# Side-chain substitutions in a nanobody modelled against the ribonuclease P protein

The surface covered by the nanobody comprised one face of a helix, the neighbouring strands and their adjoining loops on the ribonuclease P protein component from Actinomycetota. All structures described here were computed, and every statement about binding derives from a prediction of the interface, not from a measurement.

Target sequence: MIDSIRYRWEFAQLRSDGQYRRSGPIGLRWIRDGELPAPRVAFAIGKGVGNAVQRNRIRRRLRELLRSFDQHEQIVPGRYLFIVSQQATTSSFDDLRTHLSRLIGSE

Starting nanobody sequence: EVQLVESGGGLVQTGGSLRLSCTASGSISSFSSMGWYRQVPGTQYELVAGIISGGNIIYEDSVKGRFTISRDNAKNTLYLQMNSLKPEDTGMYYCAGYKASTNTLSWGQGTQVTVSS

Predicted structure:
């Protein structure tokens, strides 16, 4: 199960303190939290990324991929803010899967 | 491994005050951010007050003007001064610190605050 980040303090902490990673058109700020019952995620998709249709499409595709990773227990409990650039709107589903896998994978 | 221990909870009447303390077993300055959280049984925990990197302070709207968070690095202690307490403030209060070097949150065991009407 994947939950959503809701509160201003969660976003503030992630933007200030969260560990940063990037893979292609997707950035990530995240904080590990083993006390969470499920990963909490949010997407920062600015208006410069595309129109409302394009932004909703990329959000939906990324959520679908994250659900798939979670079903295989591949996401460590924590808070994840995904920062989406314009190039993500022209990326294939397989390219997005590869980028997300790199971002949530431990190393 | 830094351990956090809360104290100062208890039973207090509406309008009263309590001061919570959170003492660390190691250097509190190793945390890039720290905060107080509360939980009513059967719910998710929520931030009450936090100090994030750079010293900025965040309060939940319902406690603004009544609660004050502070940190004393020399005493390895985080404080929460709670004034004008209401029955809605009843809950288990937890201290937590984020350590950027390990990307981990460290949590205390909690201290109970009960506000009677």
């Amino acid at each position: 199960m994947i939950d959503s980040i809701r509160y201003r303090w969660e976003f503030a902490q992630l933007r200030s303190d969260g560990q940063y990673r990037r893979s292609g058109p997707i950035g990530l700020r995240w904080i590990r939290d083993g006390e969470l019952p499920a990963p909490r995620v949010a997407f920062a998709i600015g208006k410069g990324v595309g129109n409302a249709v394009q932004r909703n499409r990329i959000r939906r595709r990324l959520r679908e991929l994250l659900r798939s990773f979670d079903q295989h227990e591949q996401i460590v409990p924590g808070r994840y803010l995904f920062i989406v650039s314009q190039q993500a709107t022209t990326s294939s589903f397989d390219d997005l899967r590869t980028h997300l896998s790199r971002l949530i994978g431990s190393e | 491994e830094v351990q956090l221990v809360e104290s100062g909870g208890g039973l207090v009447q509406t309008g009263g005050s309590l001061r919570l303390s959170c003492t660390a077993s190691g250097s509190i300055s190793s945390f890039s951010s720290m905060g107080w959280y509360r939980q009513v049984p059967g719910t998710q925990y929520e931030l009450v007050a936090g100090i994030i990197s750079g010293g900025n302070i965040i309060y939940e709207d319902s406690v603004k003007g009544r609660f004050t968070i502070s940190r004393d690095n020399a005493k390895n202690t985080l404080y929460l001064q709670m004034n004008s307490l209401k029955p809605e403030d009843t809950g288990m209060y937890y201290c937590a610190g984020y350590k950027a070097s390990t990307n981990t949150l460290s949590w205390g065991q909690g201290t109970q605050v009960t506000v009677s009407s």

Residues are numbered sequentially along each chain, not by an antibody scheme. In the starting model, the binder's framework residues Tyr37 and Leu47 lay against target Trp9, while its Tyr45 and Trp107 hydrogen-bonded to target Asp33. Of the three binding loops, CDR1 and CDR2 faced the helix and CDR3 reached the strands. Each variant was compared with the best design up to that point, termed the parent sequence.

## N103S

Asn103 in the binder's CDR3, which rested against target Gln19 and Ile31, was shortened to serine. Introducing N103S was predicted to lower binding sharply. No reliable pose emerged, so the explanation that serine was too short to reach the strands remained an inference.

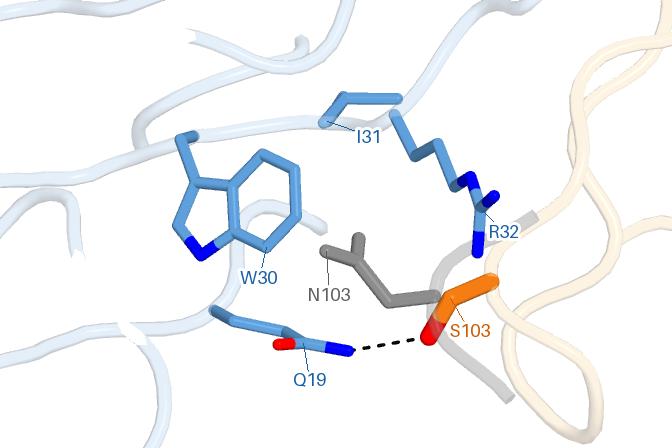
N103S beside target Gln19, Trp30, Ile31 and Arg32, with the old side chain gray, the new one orange and target residues blue. Throughout, dashed lines are the polar contacts of just the one model drawn; the discussion ignores those that don't recur across predictions.

## S33Q

Glutamine replaced CDR1 Ser33, a hydrogen-bond partner of Gln13 and Asp17 on the target helix. For the S33Q variant, the modelled interface bound far worse. The binder could not be placed with confidence, perhaps because the longer side chain lacked room so close to the helix.

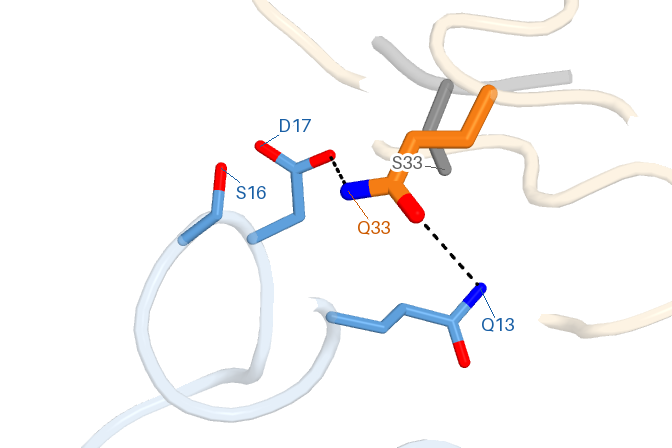
S33Q beside target Gln13, Ser16 and Asp17.

## S32K

Ser32 in CDR1, which only grazed target Asp17, became lysine. All told, the S32K variant was predicted to bind more strongly, and it became the parent sequence. The lysine lay against Asp17, where its length and positive charge plausibly suited the acidic side chain. Elsewhere, binder Ser53 gained a hydrogen bond to target Ser16, and binder Asp61 a salt bridge to target Arg8.

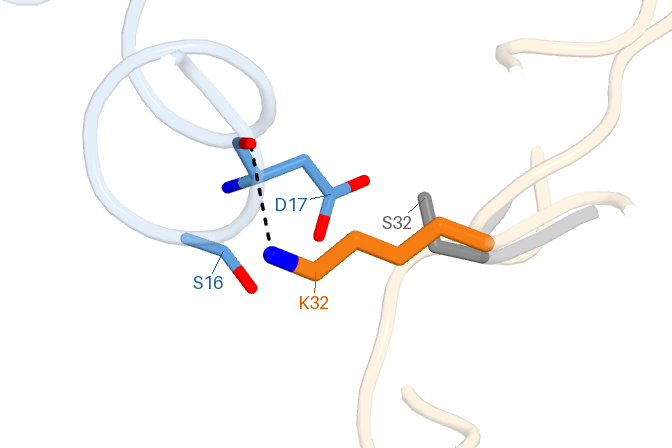
S32K beside target Ser16 and Asp17.

## S33W/N103R/T104I

This variant altered binder Ser33, hydrogen-bonded to target Asp17, along with CDR3 Asn103 and Thr104. The asparagine touched target Gln19 and paired with the backbone of target Arg32, which the threonine also contacted. Incorporating S33W/N103R/T104I greatly reduced predicted affinity. No dependable pose was obtained, and although two of these positions had already proved sensitive, the loss could not be assigned to any one substitution.

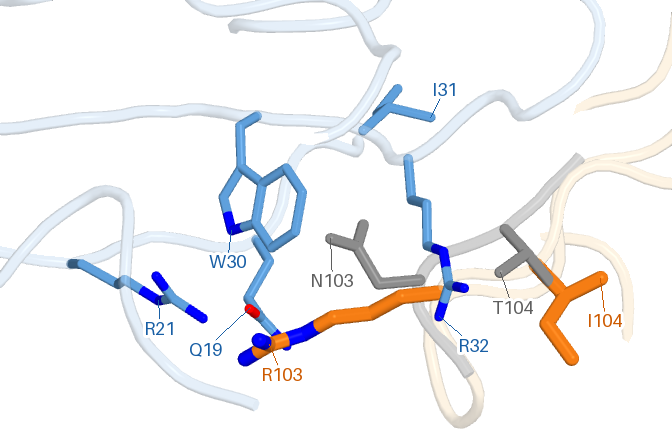
N103R and T104I laid onto the earlier design's pose, near target Gln19, Ile31 and Arg32.

## Y98V

The next substitution put valine in place of CDR3 Tyr98, which lay against target Asp17 and Ile31. Relative to the parent sequence, computed affinity was raised substantially, and Y98V was carried forward. Val98 contacted target Gln13 and Ile31. Binder Ser33 gained contact with target Trp9 and a backbone hydrogen bond to target Asp17, and binder Tyr37 hydrogen-bonded to Trp9, although binder Tyr45 lost target Leu36 and Arg79. The compact hydrophobic side chain may have let the binder settle closer to the helix.

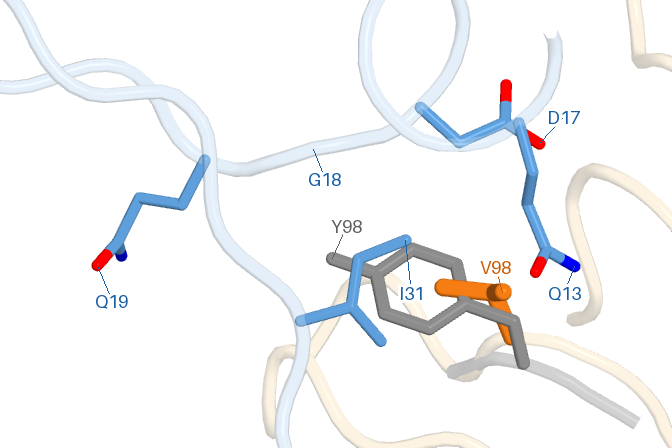
Y98V among target Gln13, Asp17 and Ile31.

## K99L

Lys99 in CDR3, which had no persistent contact with the target, was exchanged for leucine. For the K99L variant, predicted affinity stayed about level, and lysine was retained. Leucine likewise found no partner, which probably explained why removing the charge mattered so little.

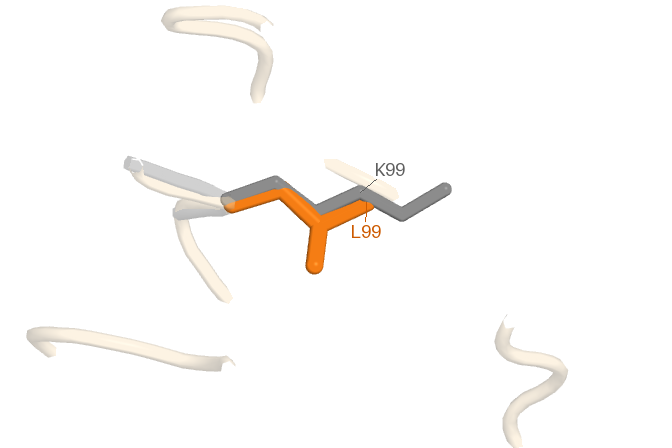
K99L, with no target residue near enough to be drawn.

## G50R

Arginine was placed at Gly50 of CDR2, previously in marginal contact with target Trp9. Introducing G50R left predicted binding essentially intact, and it was not adopted. Arg50 touched target Gln13, hydrogen-bonded to Ser16 and formed a salt bridge with Asp17. Among other rearrangements, however, binder Ser33 lost its Trp9 contact and hydrogen bonds to Gln13 and Asp17, suggesting that the new interactions merely displaced existing ones.

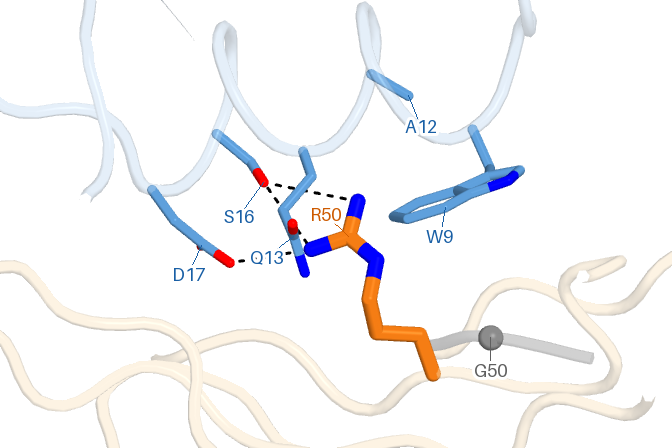
G50R facing target Trp9, Gln13, Ser16 and Asp17.

## K32R/V98A/N103S

Three binder residues changed together: Lys32, which contacted target Asp17; Val98, which contacted target Gln13 and Ile31; and Asn103, by now hydrogen-bonded to the target backbone at Gln19, Trp30 and Arg32. For this variant, the interface was computed to bind far worse. No trustworthy pose resulted. N103S had been damaging alone and may have sufficed here, but the other substitutions were not tested separately.

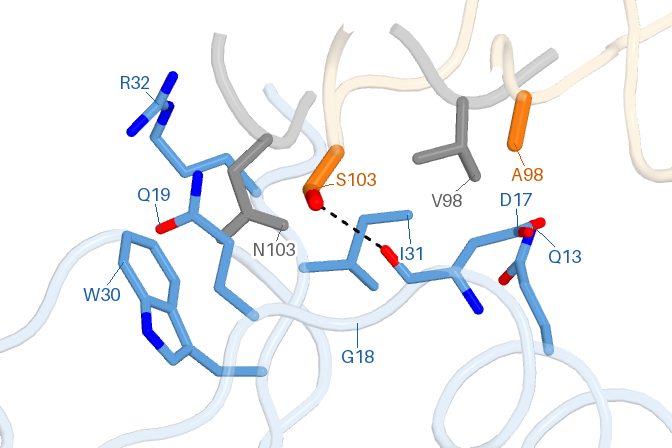
N103S and V98A near target Gln13, Gln19, Trp30 and Ile31.

## S53Y/Y59D/T104D

In CDR2, Ser53 (hydrogen-bonded to target Ser16 and Asp17) became tyrosine, and Tyr59 (just reaching target Arg8) became aspartate, as did CDR3 Thr104 (against target Arg32). Overall, the variant was predicted to bind much more weakly. Tyr53 only brushed the serine's former partners, Asp59 made no lasting contact, and binder Ile52 lost target Ser16, whereas Asp104 still met Arg32. The missing hydrogen bonds at position 53 offered a plausible cause, though not an isolated one.

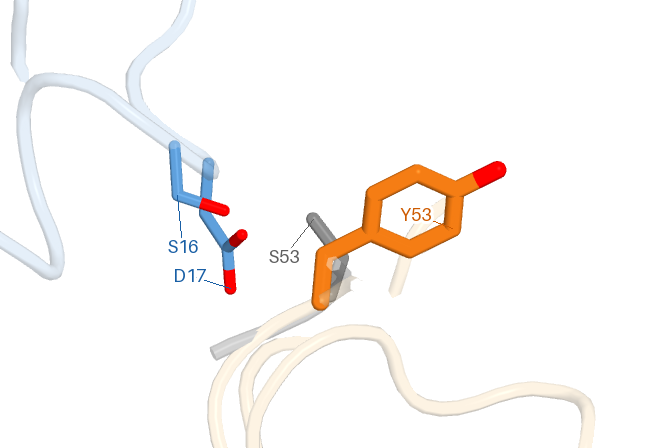
S53Y beside target Ser16 and Asp17.

## N103R

Arginine alone replaced binder Asn103, which hydrogen-bonded to the backbone of target Gln19 and Trp30. Incorporating N103R reduced expected affinity severely. Arg103 kept the main-chain pairing with target Arg32 but redirected its other hydrogen bonds to the backbone of target Asp17 and Gly18. The framework gained contacts near target Leu36, while binder Ser33, Tyr37 and Ile52 lost interactions with target Trp9, as though the longer side chain had shifted the binder.

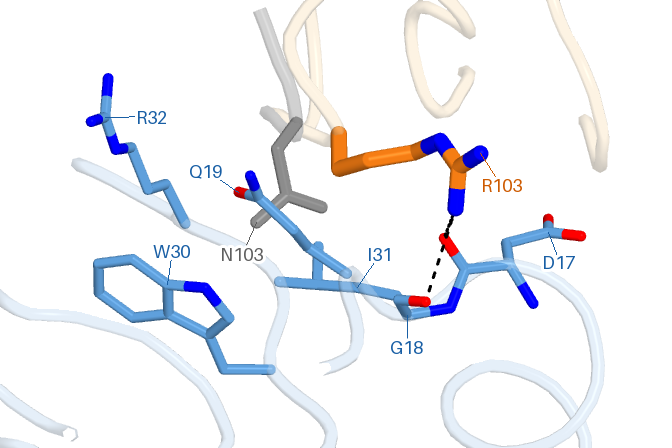
N103R near target Asp17, Gly18, Gln19 and Trp30.

## L105I

CDR3 Leu105, which paired with the backbone of target Arg32 and leaned on target Asp33, was changed to its isomer isoleucine. Relative to the parent sequence, predicted affinity was lowered. Ile105 kept both interactions and added contact with target Ile31, so the contacts did not explain the decline.

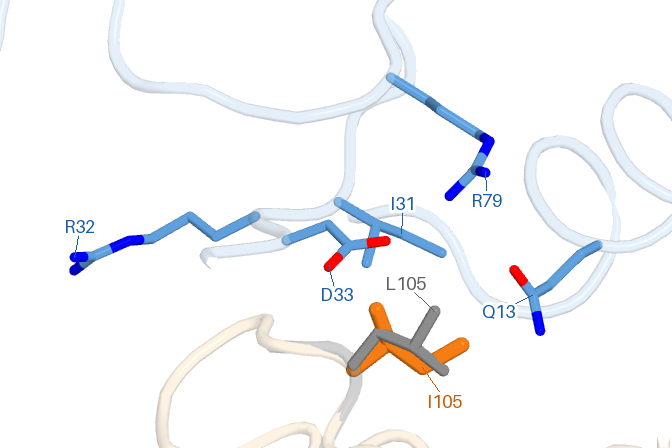
L105I beside target Ile31, Arg32 and Asp33.

## T102D/N103Y/L105Y

Within CDR3, aspartate replaced Thr102, which skimmed target Arg32, and tyrosines replaced Asn103 and Leu105, both hydrogen-bonded to the target backbone. For this variant, computed affinity fell. Both tyrosines retained main-chain pairing with Arg32, and Tyr105 added a hydrogen bond to target Gln13. Tyr103 lay over target Asp17, Gly18 and Gln19 without the asparagine's bonds to Gln19 and Trp30, a loss that the added contacts may not have repaid.

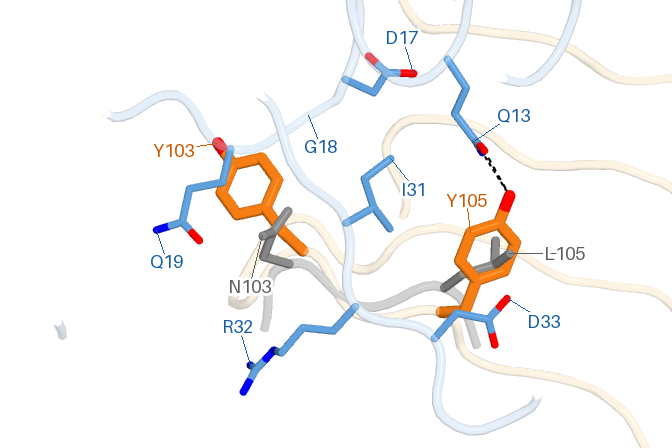
N103Y and L105Y near target Gln13, Gln19, Ile31 and Asp33.

## V98P/T102F/N103I

Another CDR3 combination changed Val98, which touched target Gln13 and Ile31; Thr102, at the edge of target Arg32; and Asn103, bonded to the target strands. Introducing V98P/T102F/N103I lowered predicted binding drastically. The complex could not be modelled confidently. Isoleucine cannot form side-chain hydrogen bonds and proline restricts the backbone, so either might have contributed.

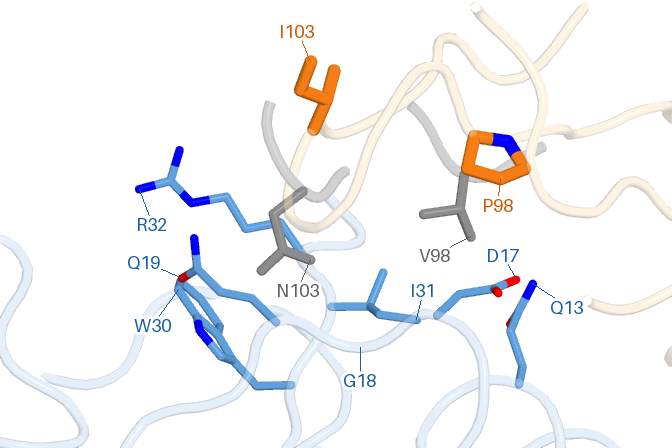
N103I and V98P laid onto the earlier design's pose, near target Gln13, Gln19 and Ile31.

## T104L

Leucine replaced CDR3 Thr104, which rested on target Arg32. For the T104L variant, the modelled interface bound about as well as before, and threonine was kept. Leu104 made the same contact, suggesting that the threonine hydroxyl was dispensable and that extra hydrophobic surface added little.

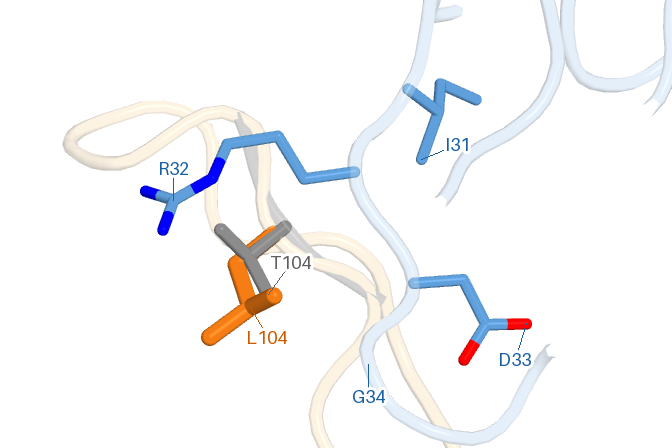
T104L beside target Ile31, Arg32 and Asp33.

## G50A/N56E/A100P

Gly50 and Asn56 in CDR2 became alanine and glutamate, and Ala100 in CDR3 became proline. Of the original residues, only Gly50 reached the target, lightly touching Trp9. Taken together, the substitutions were predicted to strengthen binding, and all three entered the parent sequence.

Glu56 formed a salt bridge with target Arg8, whereas Ala50 and Pro100 had no stable partners. Binder Val98 gained contact with target Asp17, while binder Ser33 and Tyr37 gave up some interactions with the helix. The charge pair was the most visible explanation, but proline might also have stiffened CDR3, and no variant separated these effects.

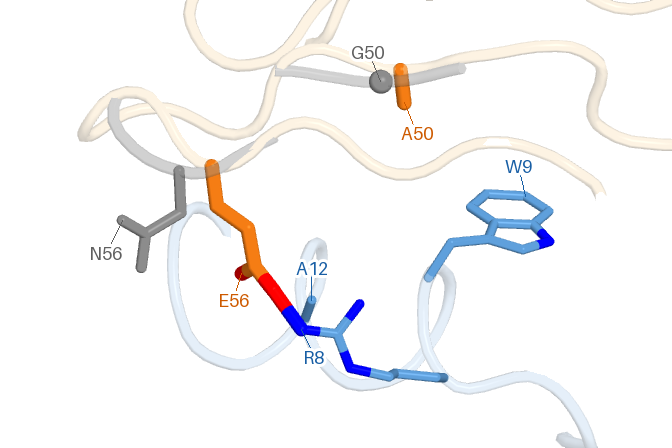
N56E and G50A near target Arg8, Trp9 and Ala12.

## I58M

Ile58 in CDR2, which lay across target Arg8 and Trp9, became methionine. Incorporating I58M did not appreciably alter predicted affinity, and isoleucine remained. Met58 preserved both contacts and extended to target Ala12, apparently serving as an equivalent hydrophobic cover.

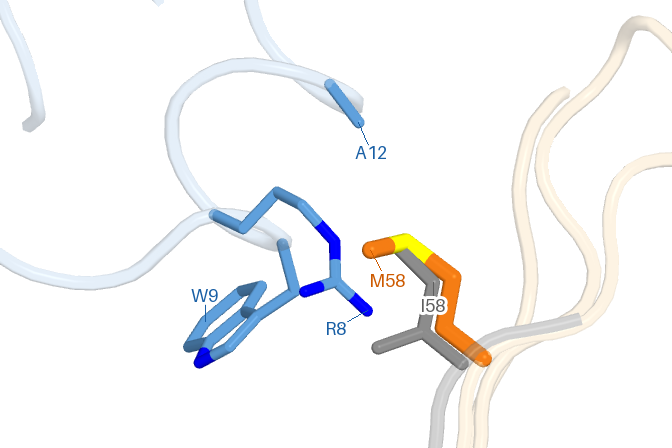
I58M against target Arg8, Trp9 and Ala12.

## N103G

Glycine removed the side chain of binder Asn103, which had hydrogen-bonded to target Gln19 and Trp30. Relative to the parent sequence, modelled affinity was lowered greatly. Gly103 kept only the main-chain bond to target Arg32. Binder Thr102 and Thr104 lost interactions with that arginine, and binder Ile52 lost target Ala12. The asparagine amide thus appeared both to grip the target and to position the surrounding loop.

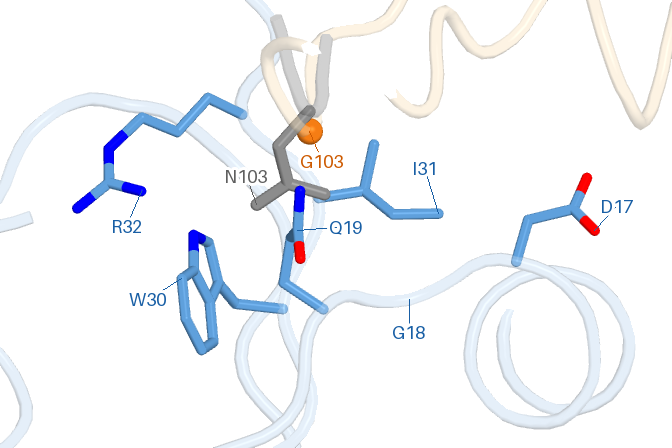
N103G near target Gln19, Trp30 and Arg32.

## K32R/I52T/I58A

This variant altered binder Lys32, which touched target Asp17, and two CDR2 isoleucines: Ile52, against target Ala12 and Gln13, and Ile58, against target Arg8 and Trp9. Its predicted affinity fell steeply. The new arginine held Asp17 and hydrogen-bonded to its backbone, but Thr52 and Ala58 scarcely reached the helix. Loss of hydrophobic cover seemed the likeliest cause, although the individual contributions were unresolved.

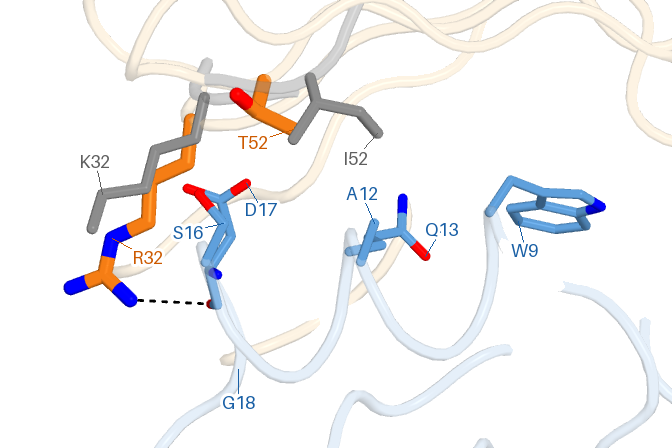
I52T and K32R near target Ala12, Gln13, Ser16 and Asp17.

## I58F

Phenylalanine replaced binder Ile58 over target Arg8 and Trp9. Introducing I58F left expected binding about unchanged, and it was not retained. Like methionine, Phe58 kept both contacts and added target Ala12, implying that this site accepted large hydrophobic side chains of several shapes.

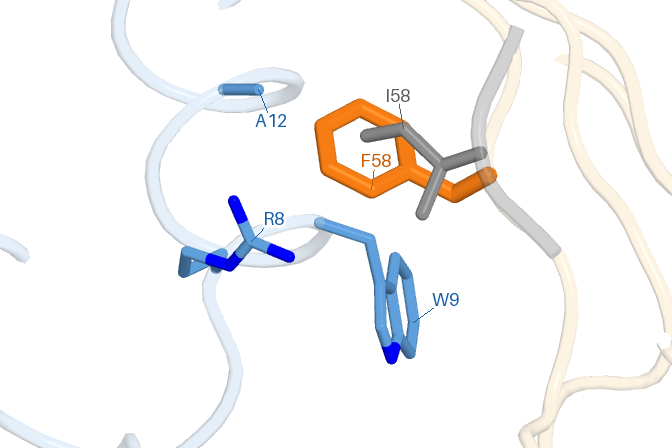
I58F against target Arg8, Trp9 and Ala12.

## The resulting design and the preferences of the target

The best design carried S32K/G50A/N56E/Y98V/A100P. Its interface was modelled with confidence, and it was predicted to bind far better than the starting nanobody.

Final sequence: EVQLVESGGGLVQTGGSLRLSCTASGSISSFKSMGWYRQVPGTQYELVAAIISGGEIIYEDSVKGRFTISRDNAKNTLYLQMNSLKPEDTGMYYCAGVKPSTNTLSWGQGTQVTVSS

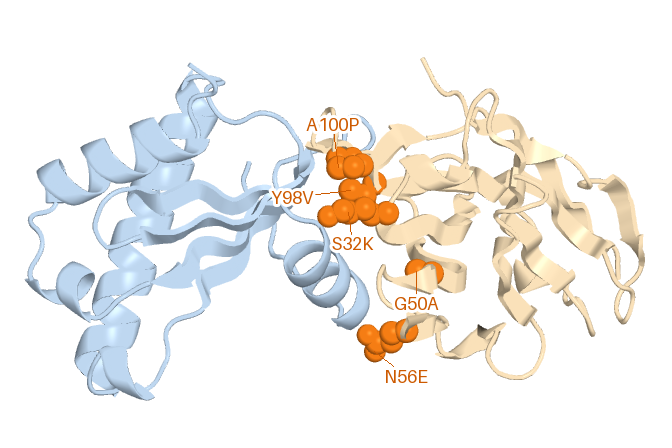
The final complex, with the target pale blue, the binder pale orange and side chains that differ from the start as orange spheres.

Along the target strands, the predictions favored asparagine at binder position 103, where it hydrogen-bonded to the backbone of target Gln19 and Trp30 while the CDR3 main chain paired with target Arg32. Every variant lacking it fared worse. They also favored compact valine over tyrosine at 98, between the target's helix and Ile31, and leucine over isoleucine at 105.

Along the helix, the favored binder had serine at 33 and lysine at 32, both facing target Asp17. Evidence from combined substitutions, necessarily less certain, supported serine at 53, isoleucine at 52, a large hydrophobic residue at 58 and glutamate at 56 opposite target Arg8. Framework Tyr37 and Leu47 covered target Trp9, and framework Tyr45 and Trp107 held target Asp33, although none of these was varied.

The predictions therefore argued against replacing binder Asn103, enlarging the serines facing the helix or shrinking the CDR2 isoleucines together. Leucine at 99 or 104 was tolerated without benefit, and additional contacts from positions 50, 58 and 105 did not by themselves improve predicted binding. What the models favored was a set of side chains sized to preserve the hydrogen bonds to both strands and helix, with complementary charges alongside them.